Side-chain changes in a nanobody modelled against FliS

The target is the flagellar secretion chaperone FliS from Parasphingorhabdus.

Target sequence: MPALSYTNKASLYQNVGRESHVAGASPHQLIDILFDELMLKLDQVIRFYNAGELGRALESRAKALSILSGLQVSLDHDNGGELAAALMEIYSEAARRINQSPSEKLPEQIESAQVIIGEIASAWKAIG

Starting nanobody sequence: QVQLQESGGGLVQPGGSLRLSCAASGLTSSIGIIGWFRQAPGKEREFVAMIDRSDGGTDYADSVKGRFTISRDNGKNTVYLQMDSLKPEDTAVYYCAAELFLSSRYSNPELYISWGQGTQVTVSS

Backbone model:
């Protein structure tokens, strides 16, 4: 991700290091943890759904959407510029894919969101 | 919000040529990829060509390499697909799409967050 490679990573997400309760973690590590947790909750949606546990699947989906909302709210549009705006577009599309009504296609819908979230997460890890 | 609109489709004889245009608006960054995909009836969307908006780099599906050329205008807001030596197998709805990262997986349509409505290309005797 050439754009992420040259961007001051602290400028993309405001207040992460100052408001986080994860002791000893850098701002980059805190965002990386959020991506890991988001991907874990999405995987849990698929696993609970396939196990016939729809209630637990929907609970995991709600947790995933909460993490994603935190990533969106944390974007620093004043200092992140056009890259922060692009990330907001991408997070909005990921949220749309996750938040569709439950159906037999729920695993495919979640996997499609994981594709675009995974691209961001990999790029973020690479610049750390 | 990124919005894309294709134009330039139509009916053409085998061996003929068409030029498709993709007008992009709402892009707040010059980073990312514009891709062309096509879909024939009863088939999945398949990758045709891409252009990297930042440096002009291109790639093509093997089935169109040497016959199709992707390019952009000086303002980088319009992308063109010049299609030469058209064959009946090229008949499809052609879509342009935007991916906001420079992903090496640019042939995967799931990475594209915005899509045009499509333009029909028909190659028939």
């Amino acid at each position: 991700m050439p754009a992420l490679s040259y961007t001051n990573k602290a400028s993309l997400y405001q207040n992460v290091g100052r408001e986080s309760h994860v002791a000893g973690a850098s701002p980059h590590q805190l965002i990386d943890i959020l991506f890991d947790e988001l991907m874990l909750k999405l995987d849990q949606v698929i696993r609970f759904y396939n196990a016939g546990e729809l209630g637990r699947a929907l609970e995991s989906r709600a947790k995933a959407l909460s993490i994603l909302s935190g990533l969106q709210v944390s974007l620093d549009h004043d200092n992140g510029g056009e890259l922060a705006a692009a990330l907001m577009e991408i997070y909005s599309e990921a949220a749309r894919r996750i938040n569709q009504s439950p159906s037999e296609k729920l695993p495919e819908q979640i996997e499609s969101a994981q594709v675009i979230i995974g691209e961001i997460a990999s790029a973020w890890k690479a610049i750390g | 919000q990124v919005q894309l609109q294709e134009s330039g489709g139509g009916l053409v004889q085998p061996g003929g040529s068409l030029r498709l245009s993709c007008a992009a608006s709402g892009l707040t960054s010059s980073i990312g990829i514009i891709g062309w995909f096509r879909q024939a009836p009863g088939k999945e969307r398949e990758f045709v060509a891409m252009i990297d908006r930042s440096d002009g780099g291109t790639d093509y599906a093997d089935s169109v390499k040497g016959r199709f050329t992707i390019s952009r205008d000086n303002g980088k807001n319009t992308v063109y697909l010049q299609m030469d030596s058209l064959k009946p197998e090229d008949t499809a709805v052609y879509y342009c799409a935007a991916e906001l990262f420079l992903s090496s997986r640019y042939s995967n349509p799931e990475l594209y967050i915005s899509w045009g409505q499509g333009t029909q290309v028909t190659v028939s005797s």

All structures and outcomes described here come from computational prediction, not from measurement.

The first design changes the nanobody's Ser29 to Gly and Ile31 to Pro in CDR1, and Phe101 to Leu and Leu102 to Phe in CDR3. Ser29 rests against target Glu82 and Phe101 against target Ile90 and Ile120, while the other two make no stable contact. Predicted binding is reduced, and the starting sequence remains the working design. The variant cannot be placed reliably, perhaps because flexible glycine and rigid proline reshape CDR1.

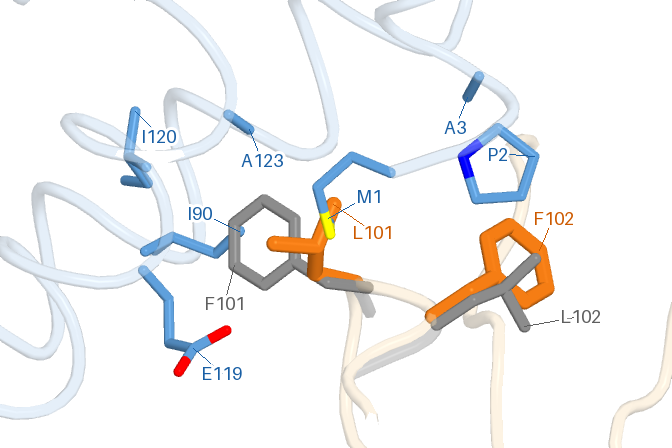
Phe101 to Leu and Leu102 to Phe are overlaid on the earlier pose, with old side chains gray, new ones orange and target residues, including Ile90 and Ile120, blue. Throughout, dashed lines are the polar contacts of just the one model drawn; some don't hold up in repeat predictions, and the text doesn't count them.

Two CDR3 changes follow, Leu102 to Ser and Glu110 to Tyr. Leu102 has no regular partner, whereas Glu110 makes a backbone hydrogen bond with target Arg97 and lies against target Ser112 and Val115. The pair is expected to hurt. No dependable complex emerges, and the aromatic ring may be too bulky for this site.

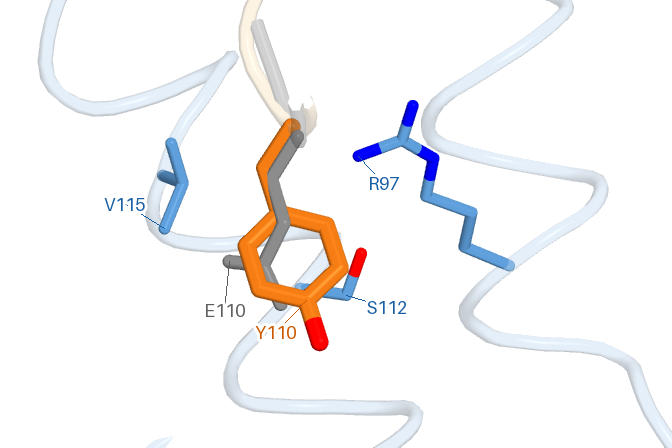
Glu110 to Tyr is superimposed on the earlier pose beside target Arg97, Ser112 and Val115.

Leu100 to Pro is combined with Tyr112 to Lys, both in CDR3. The leucine covers Ala86 and Ile90 on a target helix, and the tyrosine grazes target Arg97. This design underperforms in silico and has no clear binding orientation. Proline probably sacrifices hydrophobic contact while constraining the loop.

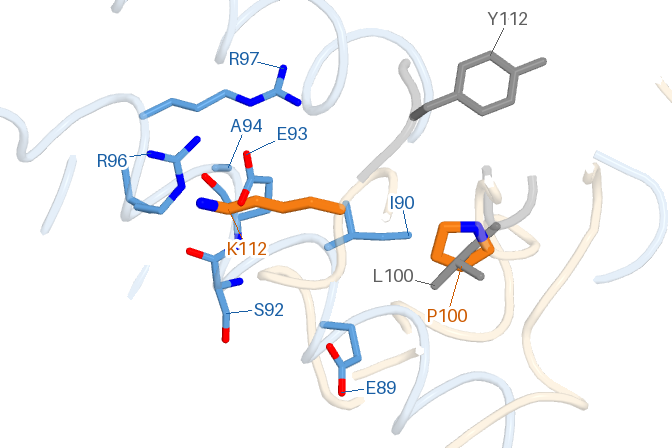
Leu100 to Pro and Tyr112 to Lys appear on the earlier pose with target Ile90, Glu93 and Arg97.

Changing Glu110 to Leu and Tyr112 to His alters both nanobody residues beside target Arg97, the first of which also meets target Ser112 and Val115. The result is a predicted loss. The placement is too uncertain to show which substitution is responsible.

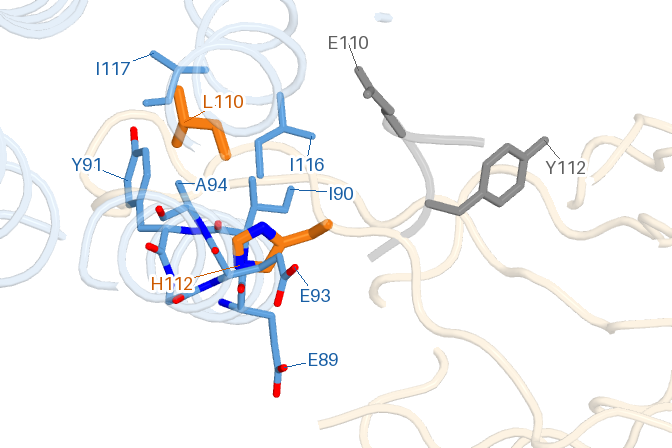
Glu110 to Leu and Tyr112 to His are laid over the earlier pose with target Glu93 and Ile116.

Another design changes Phe101 to Tyr, Asn108 to Met, Leu111 to Ile and Ile113 to His, all in CDR3. Phe101 contacts target Ile90 and Ile120, and Asn108 brushes target Val115. Leu111 sits on target Val115, Ile116 and Glu119, and Ile113 on target Glu89 and Glu93. The variant is predicted to bind worse, with no trustworthy pose. Added polarity at 101 and 113, or altered branching at 111, could disturb the packing.

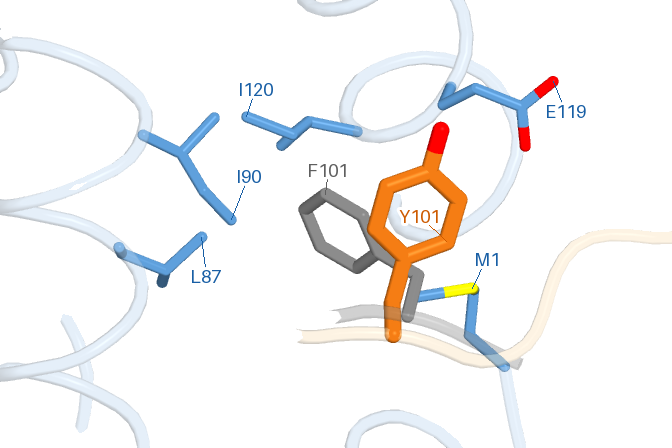
Phe101 to Tyr is shown on the earlier pose among target Leu87, Ile90 and Ile120.

Leu102 to His and Tyr112 to Lys replace one residue without a stable contact and one that only skims target Arg97. Predicted binding is reduced, and the complex is poorly defined. Such sparse contacts do not explain the loss, although the tyrosine may support the shape of CDR3.

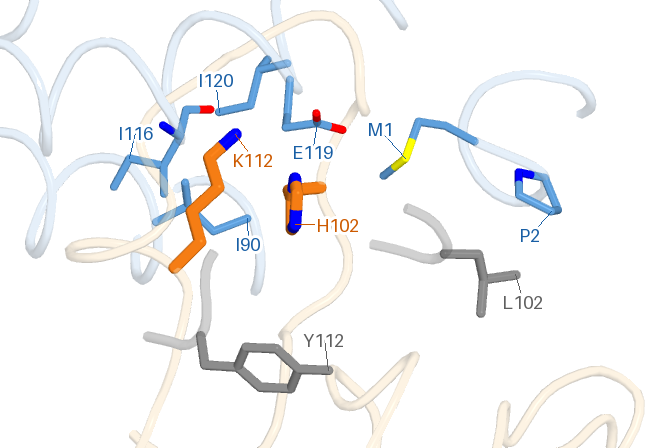
Leu102 to His and Tyr112 to Lys are overlaid on the earlier pose with target Met1, Pro2 and Glu119.

Phe101 to Leu is now paired with Glu110 to Asn, affecting the contact with target Ile90 and Ile120 and that with target Arg97, Ser112 and Val115. Predicted binding is improved, and this becomes the working design. Both new residues keep the old partners, including the backbone hydrogen bond. Leucine may fit the two isoleucines more comfortably, or removing a negative charge may suit this glutamate-rich face. The effects are not separated, and Leu101 does not rescue the first design.

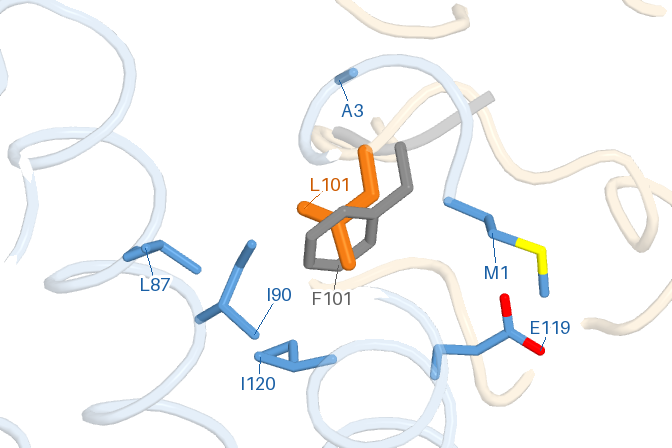
Phe101 to Leu is shown with target Leu87, Ile90 and Ile120.

On this background come Ser30 to Pro and Ile31 to Gly in CDR1, with Leu101 to Phe and Asn110 to Gly. Ser30 lightly contacts target Glu82, Ile31 has no stable partner, and Leu101 and Asn110 hold the contacts just described. A large predicted loss follows, without a reliable pose. The proline and two glycines plausibly disrupt the conformations of both loops.

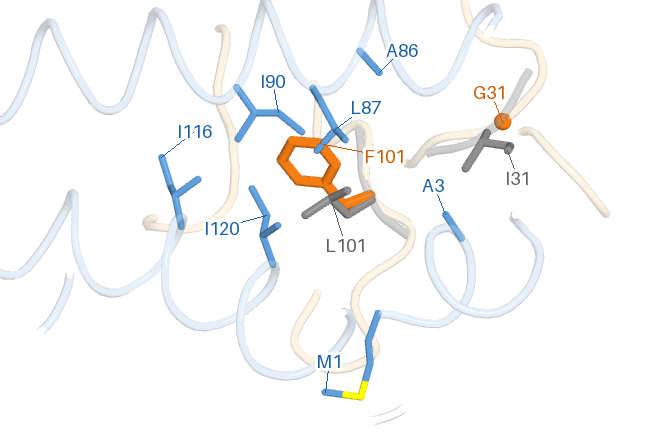
Leu101 to Phe and Ile31 to Gly are superimposed on the earlier pose with target Ala86, Ile90 and Ile120.

The next design changes Ser30 to Arg, Leu101 to Tyr, Ser103 to Arg and Leu111 to Phe. Ser30 borders target Glu82, and Ser103 in CDR3 hydrogen-bonds to target Glu119. Between them, the leucines cover target Ile90, Ile120, Val115, Ile116 and Glu119. The design is predicted to bind far worse and cannot be positioned with confidence. Every replacement is larger, so crowding is a likely cause.

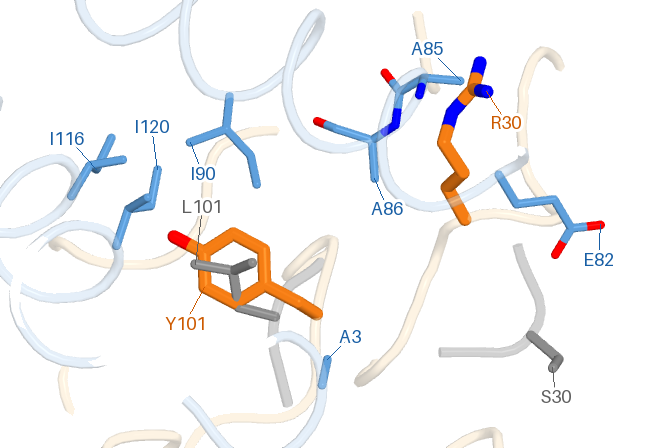
Leu101 to Tyr and Ser30 to Arg appear on the earlier pose with target Glu82, Ile90 and Ile120.

Leu101 to Arg and Arg105 to Leu exchange side chains within CDR3, where Leu101 meets target Ile90 and Ile120 and Arg105 forms a salt bridge with target Glu119. The exchange is expected to hurt severely. No convincing complex results, presumably because a charge now faces hydrophobic residues while the glutamate loses its counter-charge.

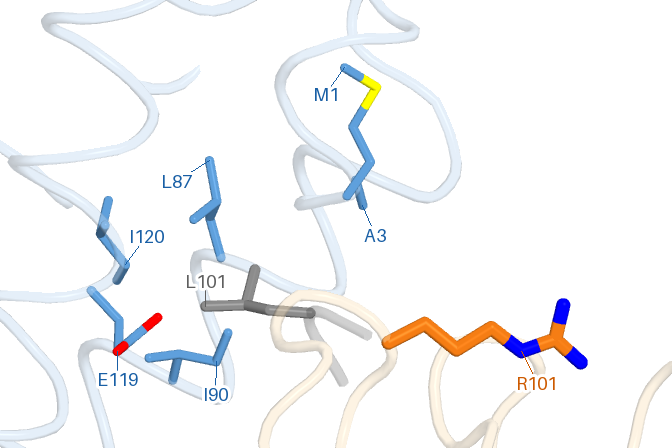
Leu101 to Arg is drawn near target Ile90, Glu119 and Ile120.

Leu101 to Phe and Ser103 to Arg revisit the packing against target Ile90 and Ile120 and the hydrogen bond to target Glu119. This variant underperforms the working design in silico. Phe101 leaves Ile120 and contacts target Met1, Leu83, Ala86, Leu87 and Ile90. Arg103 finds no lasting partner, while nanobody Leu102 gains contact with target Met1 and Glu119. The broader packing apparently does not make up for the interactions given up.

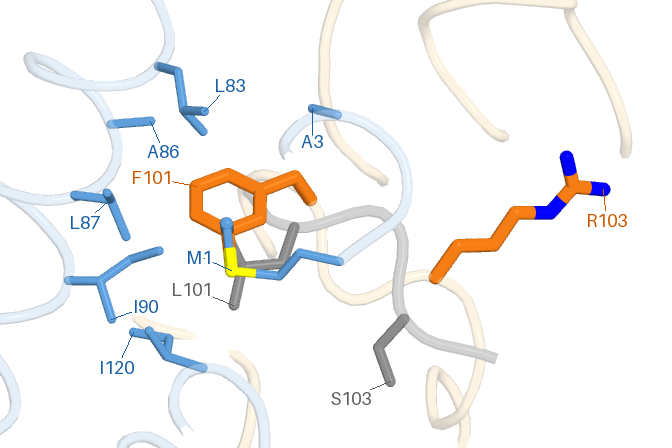
Leu101 to Phe and Ser103 to Arg are shown with target Met1, Leu83, Leu87 and Ile90.

Ser30 to Thr and Leu102 to Ser alter two marginal contacts, with target Glu82 and with target Met1 and Pro2, respectively. The result is a predicted gain, and both changes are kept. Thr30 settles against target Ala86, and Ser102 only brushes the target's first three residues. In this model Leu101 loses target Ile120, and framework Gln1 loses its backbone hydrogen bond with target Glu89. Threonine's extra methyl group may improve packing, and serine may suit a largely exposed position.

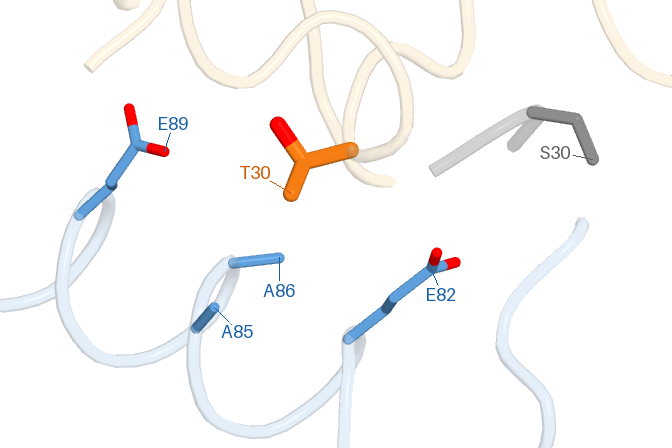
Ser30 to Thr is shown near target Glu82, Ala85 and Ala86, with the previous nanobody overlaid on the new pose.

In CDR2, Arg53 to Trp and Asp55 to Gly replace residues with no consistent target contact. The design outperforms its parent in silico and becomes the working design. Neither new residue engages the target, so the contacts leave the gain unexplained.

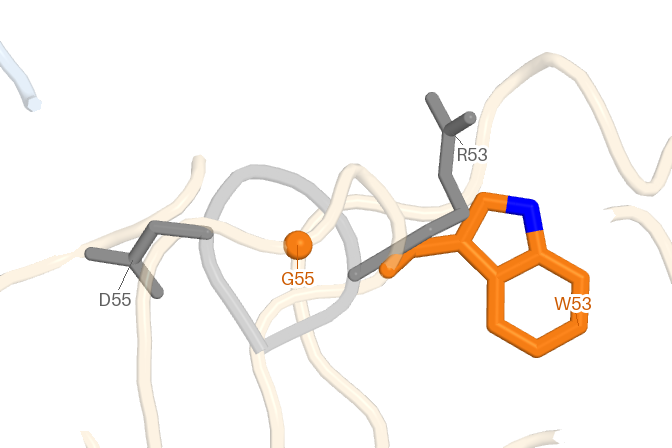
Asp55 to Gly and Arg53 to Trp are shown, with no target residue near enough to draw.

A further design combines Gly32 to Ser in CDR1, Asp52 to Arg in CDR2, and Pro109 to Glu and Asn110 to Lys in CDR3. Only Asn110 consistently touches the target, at Arg97, Ser112 and Val115. The set is expected to help and is carried forward whole. Lys110 preserves those contacts and the other three add none, while nanobody Ser29 loses a hydrogen bond to target Glu82. A more positive net charge may complement the acidic surface, but no new salt bridge supports this reading.

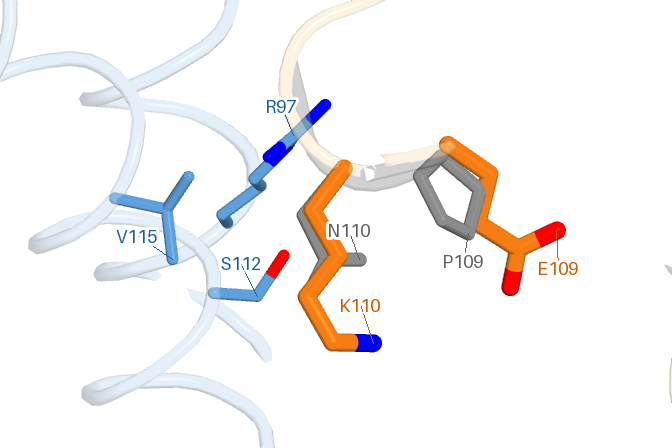
Asn110 to Lys and Pro109 to Glu are drawn beside target Arg97, Ser112 and Val115.

Ser103 to Tyr and Tyr112 to Gln replace the serine bonded to target Glu119 and a tyrosine that now makes a backbone hydrogen bond with target Arg97. Predicted binding is greatly reduced, and the pose becomes uncertain. A ring at 103 probably cannot reproduce serine's short reach, and glutamine may support the loop less well than tyrosine.

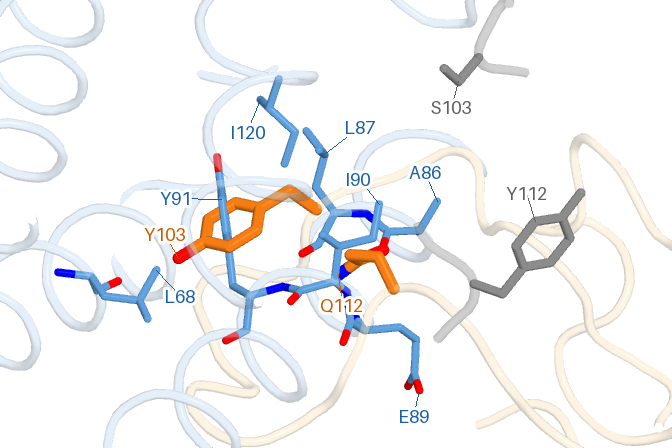
Tyr112 to Gln and Ser103 to Tyr are laid over the earlier pose with target Glu89, Ile90 and Ile120.

Leu100 to Phe is tested with Leu111 to Asp. The former leucine lies on target Ala86, Glu89 and Ile90, the latter on target Val115, Ile116 and Glu119. The predicted loss is large, and no orientation is well supported. Aspartate would bring a negative charge against hydrophobic side chains and a glutamate, a likely mismatch that phenylalanine's bulk may compound.

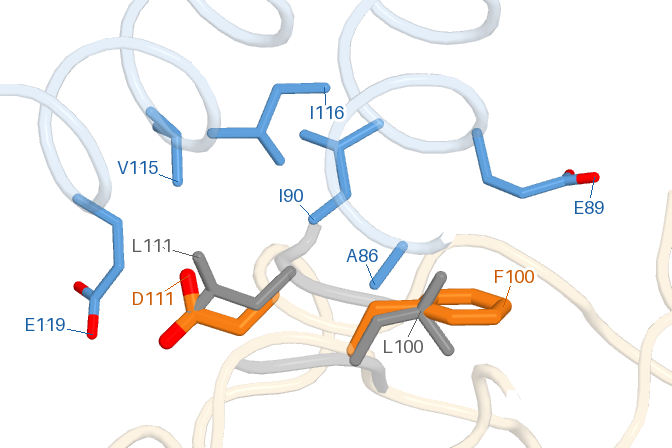
Leu100 to Phe and Leu111 to Asp are shown with target Ile90, Val115, Ile116 and Glu119.

Thr30 to Ile, Leu100 to Met, Ser102 to Asn and Arg105 to Ile are made together. Thr30 contacts target Ala85 and Ala86, and Leu100 target Ala86, Glu89 and Ile90. Ser102 grazes target Met1 and Pro2, and Arg105 pairs with target Glu119. The variant is predicted to bind much worse. Of those target partners, Ile30 retains only Ala86, Met100 only Ile90 and Asn102 only a faint touch on Pro2. Ile105 still meets Glu119 but cannot form a salt bridge, which, with the thinner packing, probably explains the loss.

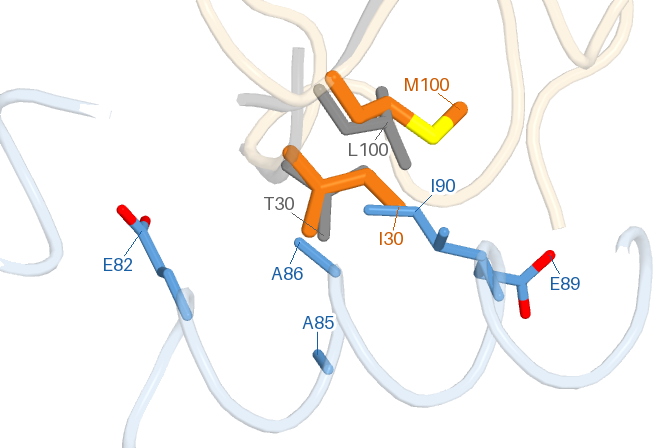
Thr30 to Ile and Leu100 to Met appear beside target Ala85, Ala86, Glu89 and Ile90.

The best design overall differs from the start by Thr30, Ser32, Arg52, Trp53, Gly55, Leu101, Ser102, Glu109 and Lys110. It is predicted to bind far better, and its confidently modelled interface again includes the contacts of Gln1 with target Glu89 and Leu101 with target Ile120.

Final nanobody sequence: QVQLQESGGGLVQPGGSLRLSCAASGLTSTISIIGWFRQAPGKEREFVAMIRWSGGGTDYADSVKGRFTISRDNGKNTVYLQMDSLKPEDTAVYYCAAELLSSSRYSNEKLYISWGQGTQVTVSS

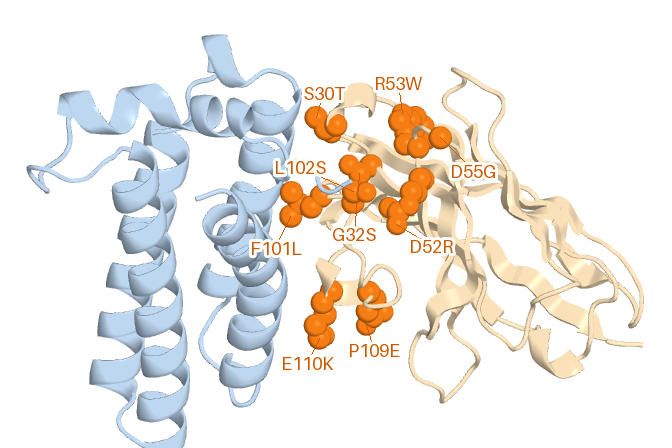
The whole final complex is shown with the target pale blue, the nanobody pale orange and the changed side chains as orange spheres.

The predictions favor a nanobody whose CDR3 lays aliphatic side chains along the FliS helices: Leu100 on target Ala86, Glu89 and Ile90, Leu101 on target Ile90 and Ile120, Leu111 on target Val115 and Ile116, and Ile113 on target Glu89 and Glu93. Target Glu119 is best served by a small hydrogen-bonding serine at nanobody position 103 and an arginine at 105. Positions 110 and 112 engage target Arg97 through backbone hydrogen bonds, with polar asparagine or lysine at the former and tyrosine at the latter. In CDR1, threonine at 30 suits target Ala85 and Ala86.

The predictions disfavor designs that put charge on the hydrophobic contacts, enlarge Ser103, remove Arg105 or Tyr112, or introduce proline or glycine at positions 29 to 31. Because every design combines changes, these preferences are inferences from combinations rather than isolated effects of single residues.